# A nanobody interface with 3-oxoadipate enol-lactonase 2

The target is 3-oxoadipate enol-lactonase 2 from Desulfosporosinus acididurans, possibly a single domain of it: MPTVKVEDITMYYEFHGEKNANSLVIIPGLGTDLTVYKEIINQLSEEFKVLAFDNRGSGRTDKPDIIYTIEMMANDTAKLIRAVGVNRGNILGISLGGRIALGSLL

The starting binder is a nanobody of 118 residues: QVQLQESGGGLVQAGGSLRLSCAASAALSDLGYVGWYRQAPGKERAAAAAAYKNGITRAADSVKGRFTISRDNAKNTVYLQMNSLKPEDTAVYYCAAERILDAFPLYWGQGTQVTVSS

A model of the two together, with the target as the first chain:
């Protein structure tokens, strides 16, 4: 299973559209995992190499017994992107994922 | 737009219990996150408990084991069950929520006062 250790958790991620040159990172909202965005991922993967993942507390990513904050998830996202080798391309945040995306640019 | 209405606050003796309610104007299935925050006098607002769409709940260390958050989808209501209350739990309690498909910040309720006497 494609996973990588990030801080205190092991994160689950997937690449879709790996033949495409331009990367796009989709950041899901709190309490959802990448399966909720499957149709959007499929559509975007026709033109982008899409990185999709589960935030802490969701899906196949670790679920530590602490409250999850936007700052935590922004740090998770930034370290995931670096760990899997995505050169900071395009970022798409959905719902709370938009606030996570803005935080990860700092 | 989501409107949140807290209720159930009040005065309670230390060791007692209280249940807060947060009625949402949107279906709970549309909310990815619902949480309870509290602000004690002179303190910053801090998260006390959270419920996520996937059924996971979390509580801050200071209330873990005493506070339980739950959802009632039929009533579009989120509850905070507070047991073994202590004077330091005295605060204004706020409900907060996030819609799954909005790129909008958290929605907040108006708050409900909880006062725990010794």
């Amino acid at each position: 299973m494609p996973t990588v250790k990030v801080e205190d958790i092991t994160m689950y991620y997937e690449f879709h559209g790996e033949k495409n040159a331009n990367s796009l990172v989709i950041i899901p909202g709190l309490g959802t995992d990448l399966t909720v965005y499957k149709e959007i991922i499929n559509q975007l993967s026709e033109e982008f190499k899409v990185l999709a993942f589960d935030n802490r507390g969701s899906g196949r990513t670790d679920k530590p017994d602490i409250i999850y904050t936007i700052e935590m998830m922004a740090n998770d996202t930034a370290k995931l992107i670096r760990a899997v080798g995505v050169n900071r391309g395009n970022i798409l945040g959905i719902s709370l994922g938009g606030r996570i995306a803005l935080g990860s640019l700092l | 737009q989501v409107q949140l209405q807290e209720s159930g606050g009040g005065l309670v003796q230390a060791g007692g219990s209280l249940r807060l309610s947060c009625a949402a104007s949107a279906a709970l299935s549309d909310l990815g996150y619902v949480g309870w925050y509290r602000q004690a006098p002179g303190k910053e607002r801090a998260a006390a408990a959270a419920a996520y769409k996937n059924g996971i709940t979390r509580a801050a260390d200071s209330v873990k084991g005493r506070f339980t958050i739950s959802r009632d989808n039929a009533k579009n209501t989120v509850y905070l069950q507070m047991n073994s209350l202590k004077p330091e739990d005295t605060a204004v309690y706020y409900c907060a929520a996030e819609r799954i498909l909005d790129a909008f910040p958290l929605y907040w309720g108006q708050g409900t006062q909880v006062t725990v006497s010794s």

Numbering is sequential along each chain, without an antibody scheme. The site centres on two target loops, one containing L30, G31 and T32 and the other running from K63 to Y68. The binder's CDR2 spans both, while its CDR3 initially lies against the target's S95, L96 and R99. All complexes here are modelled, so structures and binding outcomes alike are predictions rather than measurements.

## CDR3 and CDR2 across the site

The first variant replaces E with D at position 98 and D with S at position 102. The binder's E98 hydrogen-bonds to the target's S95 and L96, and D102 bonds to S95 through its backbone. Predicted binding is weaker than for the starting design, and no reliable pose emerges. Shorter side chains may unsettle CDR3, but the two effects cannot be separated.

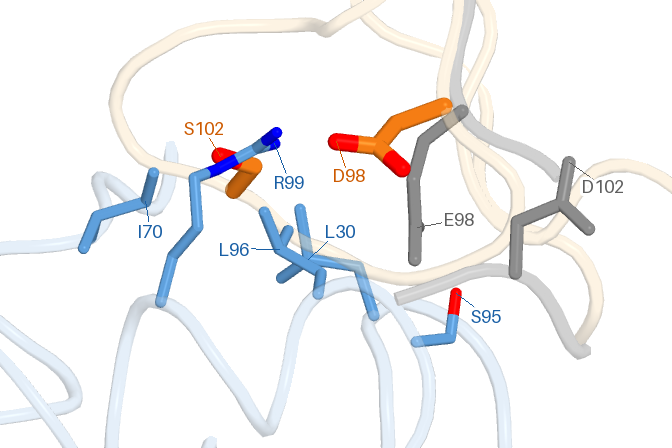
E to D at position 98 and D to S at position 102 near target S95 and L96, overlaid on the earlier pose, with old side chains gray, new ones orange and target residues blue. In every panel, a dashed line is a polar contact in that particular model; some don't hold up in repeat predictions, and the text doesn't count them.

The binder's R58 lies along the target's K63 to Y68 loop, forming a salt bridge with D65 and hydrogen bonds to Y68 and the backbones of K63 and P64. Replacing R with D at position 58 is predicted to impair binding. The pose is uncertain, but a short acid would presumably lose those bonds and repel D65.

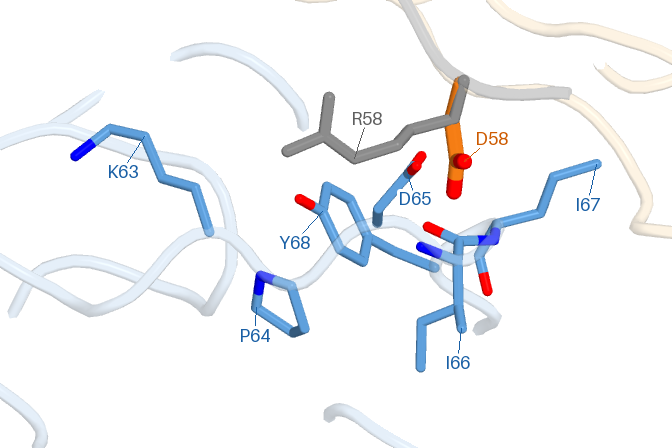
R to D at position 58 beside target K63 to Y68, overlaid on the earlier pose.

Next come K to R at position 53 and I to A at position 56, whose original side chains rest on the target's G31 and K63, respectively. The pair is predicted to be deleterious. Without a dependable pose, neither the bulkier charged group nor the lost hydrophobic surface can be singled out.

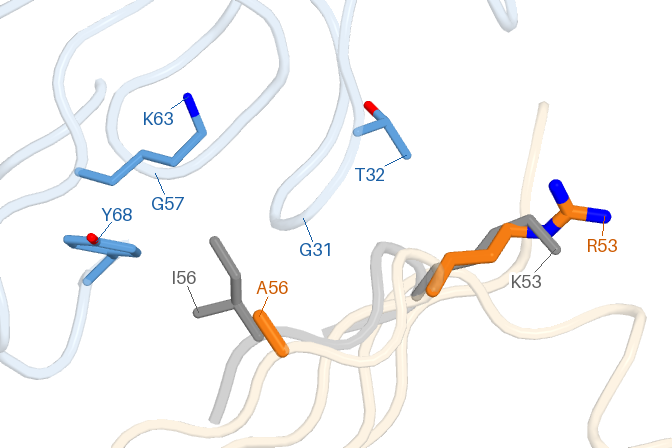
K to R at position 53 and I to A at position 56, with target G31 and K63.

The binder's Y52 sits against the target's L30, G31 and Y68 and hydrogen-bonds to the Y68 backbone. With Y to F at position 52, predicted binding is weaker and the placement is unresolved. Since only the hydroxyl is removed, its hydrogen bond probably matters.

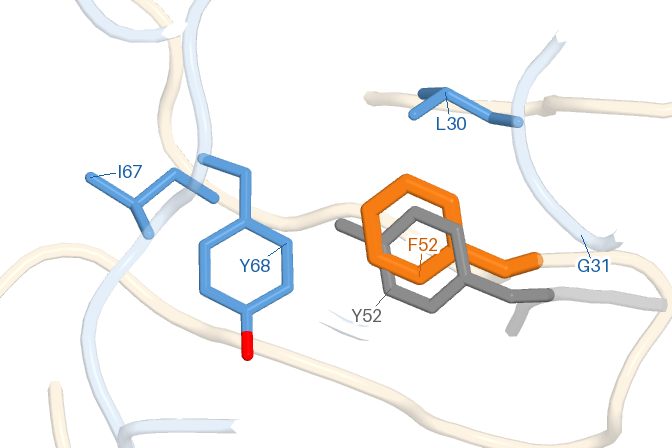
Y to F at position 52, with target L30, G31 and Y68.

Y to M at position 52 exchanges the same ring for a flexible chain. This is predicted to impair binding, again without a trustworthy pose. Methionine is hydrophobic but offers neither a flat face nor a hydroxyl. The starting design remains the running best.

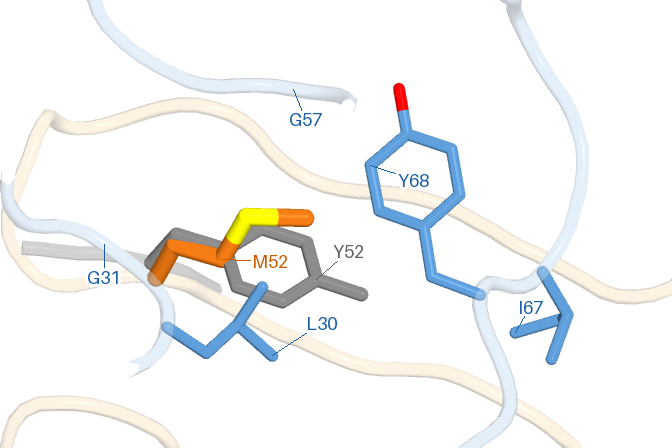
Y to M at position 52, with target L30, G31 and Y68.

## The surface around the target's I70

The next variant combines F to G at position 104 with P to F at position 105. The binder's F104 only grazes the target's R99, against which P105 packs. Predicted binding is much stronger, and this variant becomes the running best.

The pose shifts, leaving G104 lightly touching the target's I70 and M73, and F105 brushing I70. The binder's E98 trades its bonds to S95 and L96 for one to the L30 backbone, and A50 gains contact with the target's I67. Since the new residues touch so little, the benefit probably comes from a reshaped CDR3, though neither replacement can be credited alone.

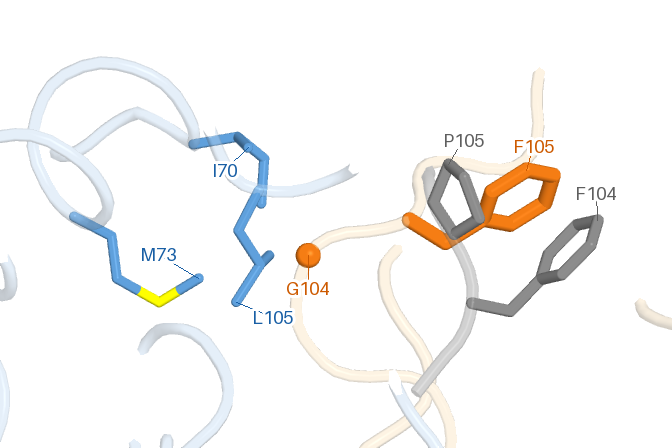
F to G at position 104 and P to F at position 105 near target I70 and M73, with the earlier binder overlaid on the variant's pose.

The binder's E98 now lies against the target's G29, L30 and I70. Tested alone, E to D at position 98 is predicted to be deleterious. D98 keeps the bond to the L30 backbone but loses the packing, suggesting that glutamate's extra methylene helps fill this nonpolar space.

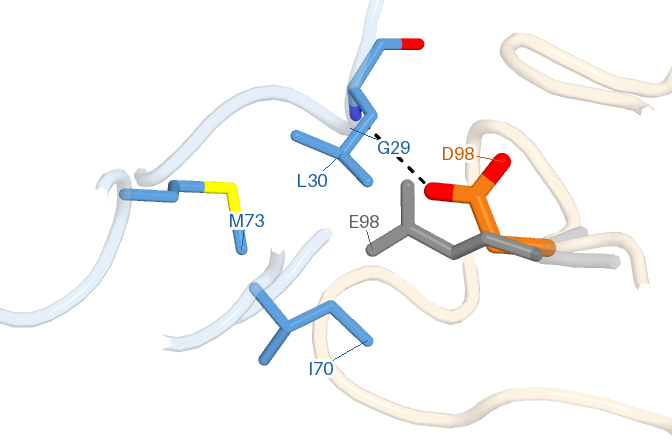
E to D at position 98, with target G29, L30 and I70.

Y to L at position 52 is then paired with L to F at position 106. Y52 bridges the two target loops, and the binder's L106 rests on I70. Predicted binding is far weaker, with no credible pose. Losing the tyrosine is a plausible cause, although the larger ring at 106 may contribute.

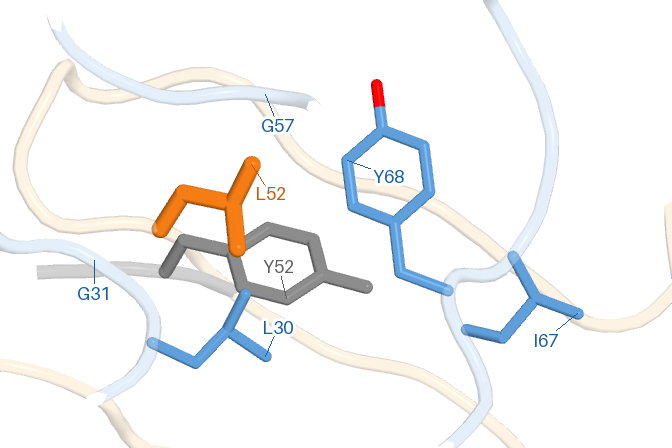
Y to L at position 52, with target L30, G31 and Y68.

G to A at position 104 adds a methyl group where the binder skims the target's I70 and M73. The replacement is predicted to impair binding. A104 barely reaches I70, and the binder's A50 leaves I67. The loop may need a backbone shape that glycine adopts most easily.

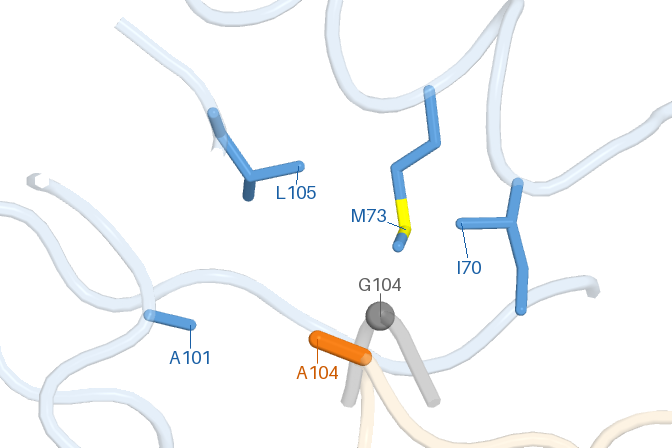
G to A at position 104, with target I70 and M73.

## The K63 to Y68 loop and neighbouring contacts

R to Q at position 58 removes the charge that pairs with the target's D65. Predicted binding is weaker. Q58 still lies along I66, I67 and Y68 and bonds to the I66 backbone, but the salt bridge and arginine's hydrogen bonds are gone. A new salt bridge between the binder's D102 and the target's R99 apparently does not compensate.

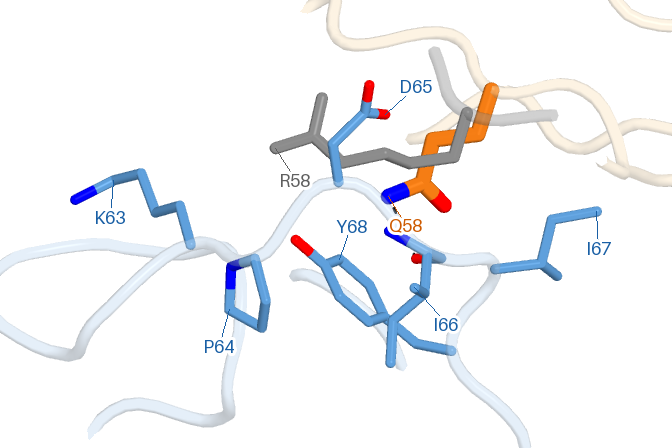
R to Q at position 58, with target K63 to Y68.

Another variant combines Y to F at position 52 with N to G at position 54. These binder residues hydrogen-bond to the backbones of the target's Y68 and G57, respectively. The combination is predicted to be strongly deleterious and yields no reliable pose. Removing both polar groups may leave CDR2 poorly anchored.

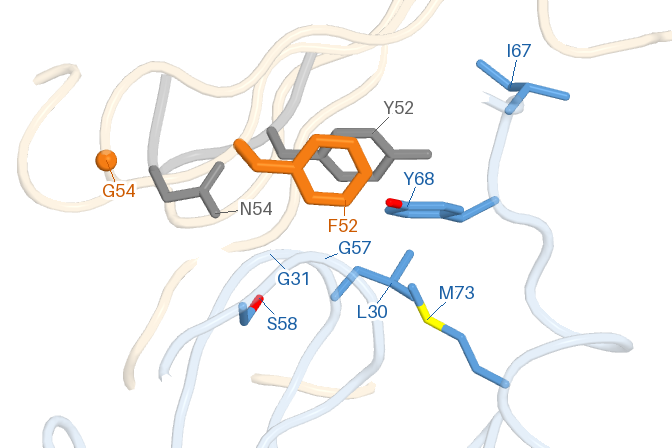
Y to F at position 52 and N to G at position 54, with target L30, G57 and Y68.

R to I at position 58 places a branched hydrocarbon where arginine bonds to the target's K63, P64, D65 and Y68. Predicted binding falls sharply, and the binder cannot be placed with confidence. Together with the aspartate and glutamine variants, this suggests a need for both reach and positive charge.

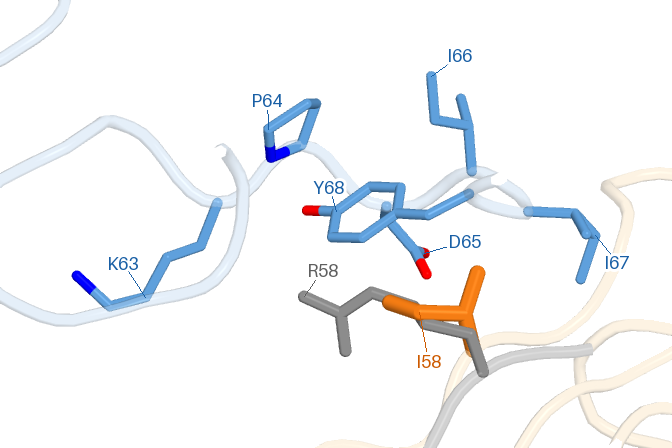
R to I at position 58, with target K63 to Y68.

I to V at position 56 shortens a side chain that leans on the target's K63. This is predicted to impair binding. V56 makes only glancing contact with G57 and Y68, so it may be too short to meet the lysine's aliphatic stem.

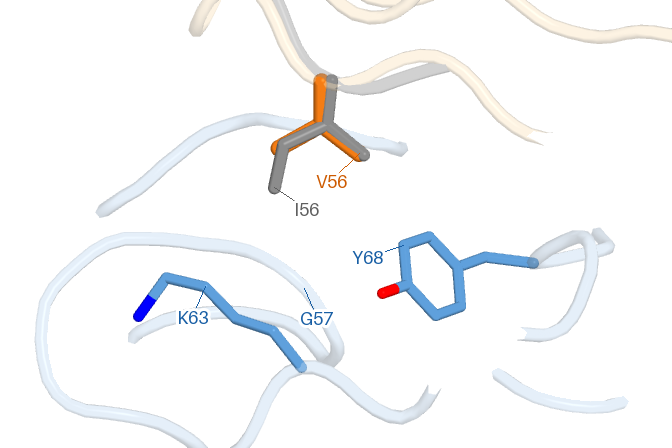
I to V at position 56, with target G57, K63 and Y68.

With G to S at position 104, a small polar group replaces the glycine beside the target's I70 and M73. Predicted binding is much weaker. S104 instead grazes the target's G98 and R99, and the binder's E98 loses its packing against G29 and I70. A side chain here seems to displace CDR3.

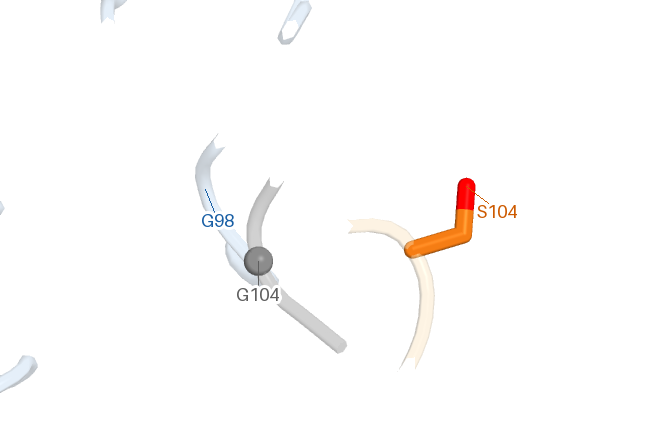
G to S at position 104 near target G98, with the earlier binder overlaid on the variant's pose.

N to Q at position 54 accompanies G to Y at position 104. N54 bonds to the target's G57 backbone, while G104 lightly touches I70 and M73. The pair is predicted to impair binding severely. Q54 bonds instead to the target's D33 and G59, and Y104 packs against I27, G29, L30, I70 and M73, while the binder's E98 loses I70. The ring may intrude on E98's space, though either replacement could be responsible. Added contacts alone do not ensure a better prediction.

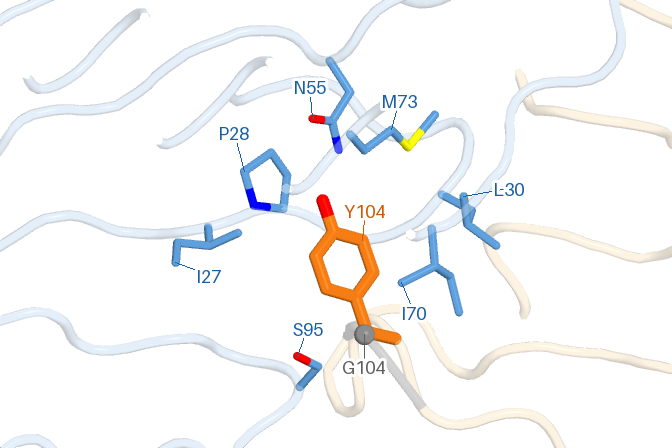
G to Y at position 104, with target I27, L30, I70 and M73.

## The L30 to T32 loop

In CDR1, Y to M at position 33 changes a residue that rests on the target's L30. The replacement is predicted to be beneficial and joins the running best. M33 keeps that contact, the binder's I100 gains one with L96, and A50 loses I67. A flexible chain may fit the leucine better, but the contacts do not clearly explain the gain.

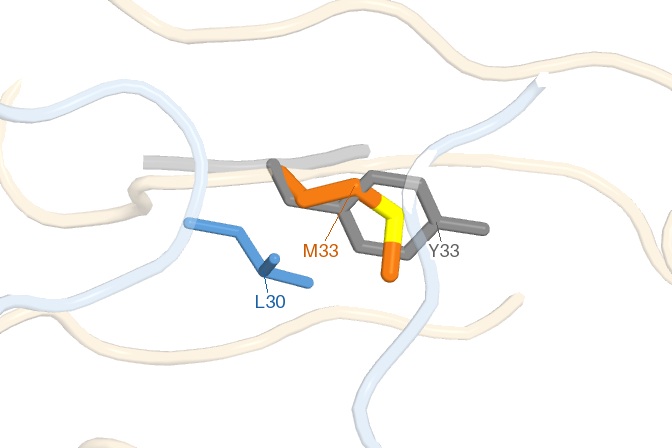
Y to M at position 33, with target L30.

The binder's K53 makes only marginal contact with the target's G31 and T32. K to Y at position 53 is predicted to improve binding and is also carried forward. Y53 packs against G31, T32 and V36, and the backbone of the binder's I100 bonds to the target's Y37. A broad ring probably covers this patch better than lysine, outweighing lost contacts such as those of I56 with K63 and I100 with L96.

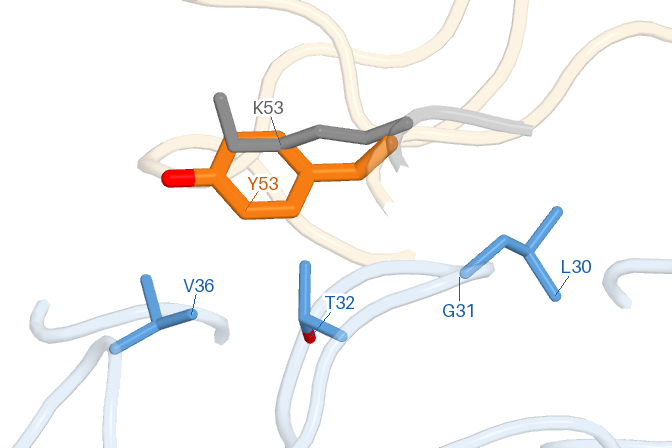
K to Y at position 53, with target G31, T32 and V36.

Y to V at position 52 is next combined with I to D at position 56. Y52 still contacts the target's L30, G31 and Y68, whereas I56 now just brushes G57 and K63. Predicted binding is far weaker, and no convincing pose is found. The missing tyrosine could account for this, but an effect of the added acid cannot be excluded.

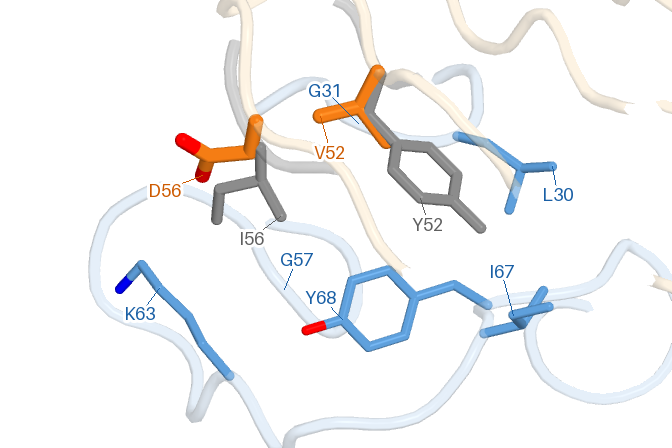
Y to V at position 52 and I to D at position 56 near target L30, K63 and Y68, overlaid on the earlier pose.

Y to S at position 52 retains a hydroxyl but removes the ring between the target's L30 and Y68. It is predicted to be strongly deleterious, with the pose unresolved. Serine is probably too short to fill the space or reach the Y68 backbone.

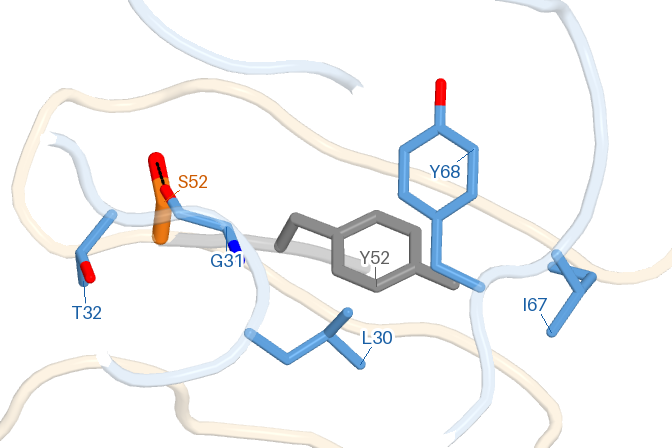
Y to S at position 52, with target L30, G31 and Y68.

## The interface as a whole

The best design carries Y to M at position 33, K to Y at position 53, F to G at position 104 and P to F at position 105. Its interface is modelled with confidence, and its predicted binding is much stronger than that of the starting design.

Its sequence is: QVQLQESGGGLVQAGGSLRLSCAASAALSDLGMVGWYRQAPGKERAAAAAAYYNGITRAADSVKGRFTISRDNAKNTVYLQMNSLKPEDTAVYYCAAERILDAGFLYWGQGTQVTVSS

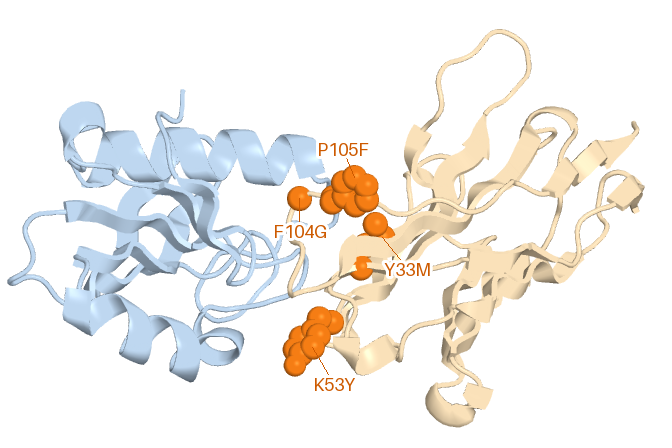
The final complex, with the target pale blue, the binder pale orange and side chains that differ from the start as orange spheres.

The predictions favor two anchors in CDR2: tyrosine at 52, whose ring and hydroxyl together link the target's L30 and Y68, and arginine at 58, which pairs with D65 and bonds along its loop. Around them, they favor tyrosine at 53 over the target's G31, T32 and V36, methionine at 33 against L30, and isoleucine over valine at 56. The binder's N54 supplies bonds to the target's backbone, although it is never varied alone.

In CDR3, the preferred arrangement has glutamate at 98 reaching the target's G29, L30 and I70, and glycine at 104 alongside phenylalanine at 105, whose separate contribution is unknown. The predictions argue against losing either ring or hydroxyl at 52, removing the charge at 58, shortening 98, or restoring a side chain at 104.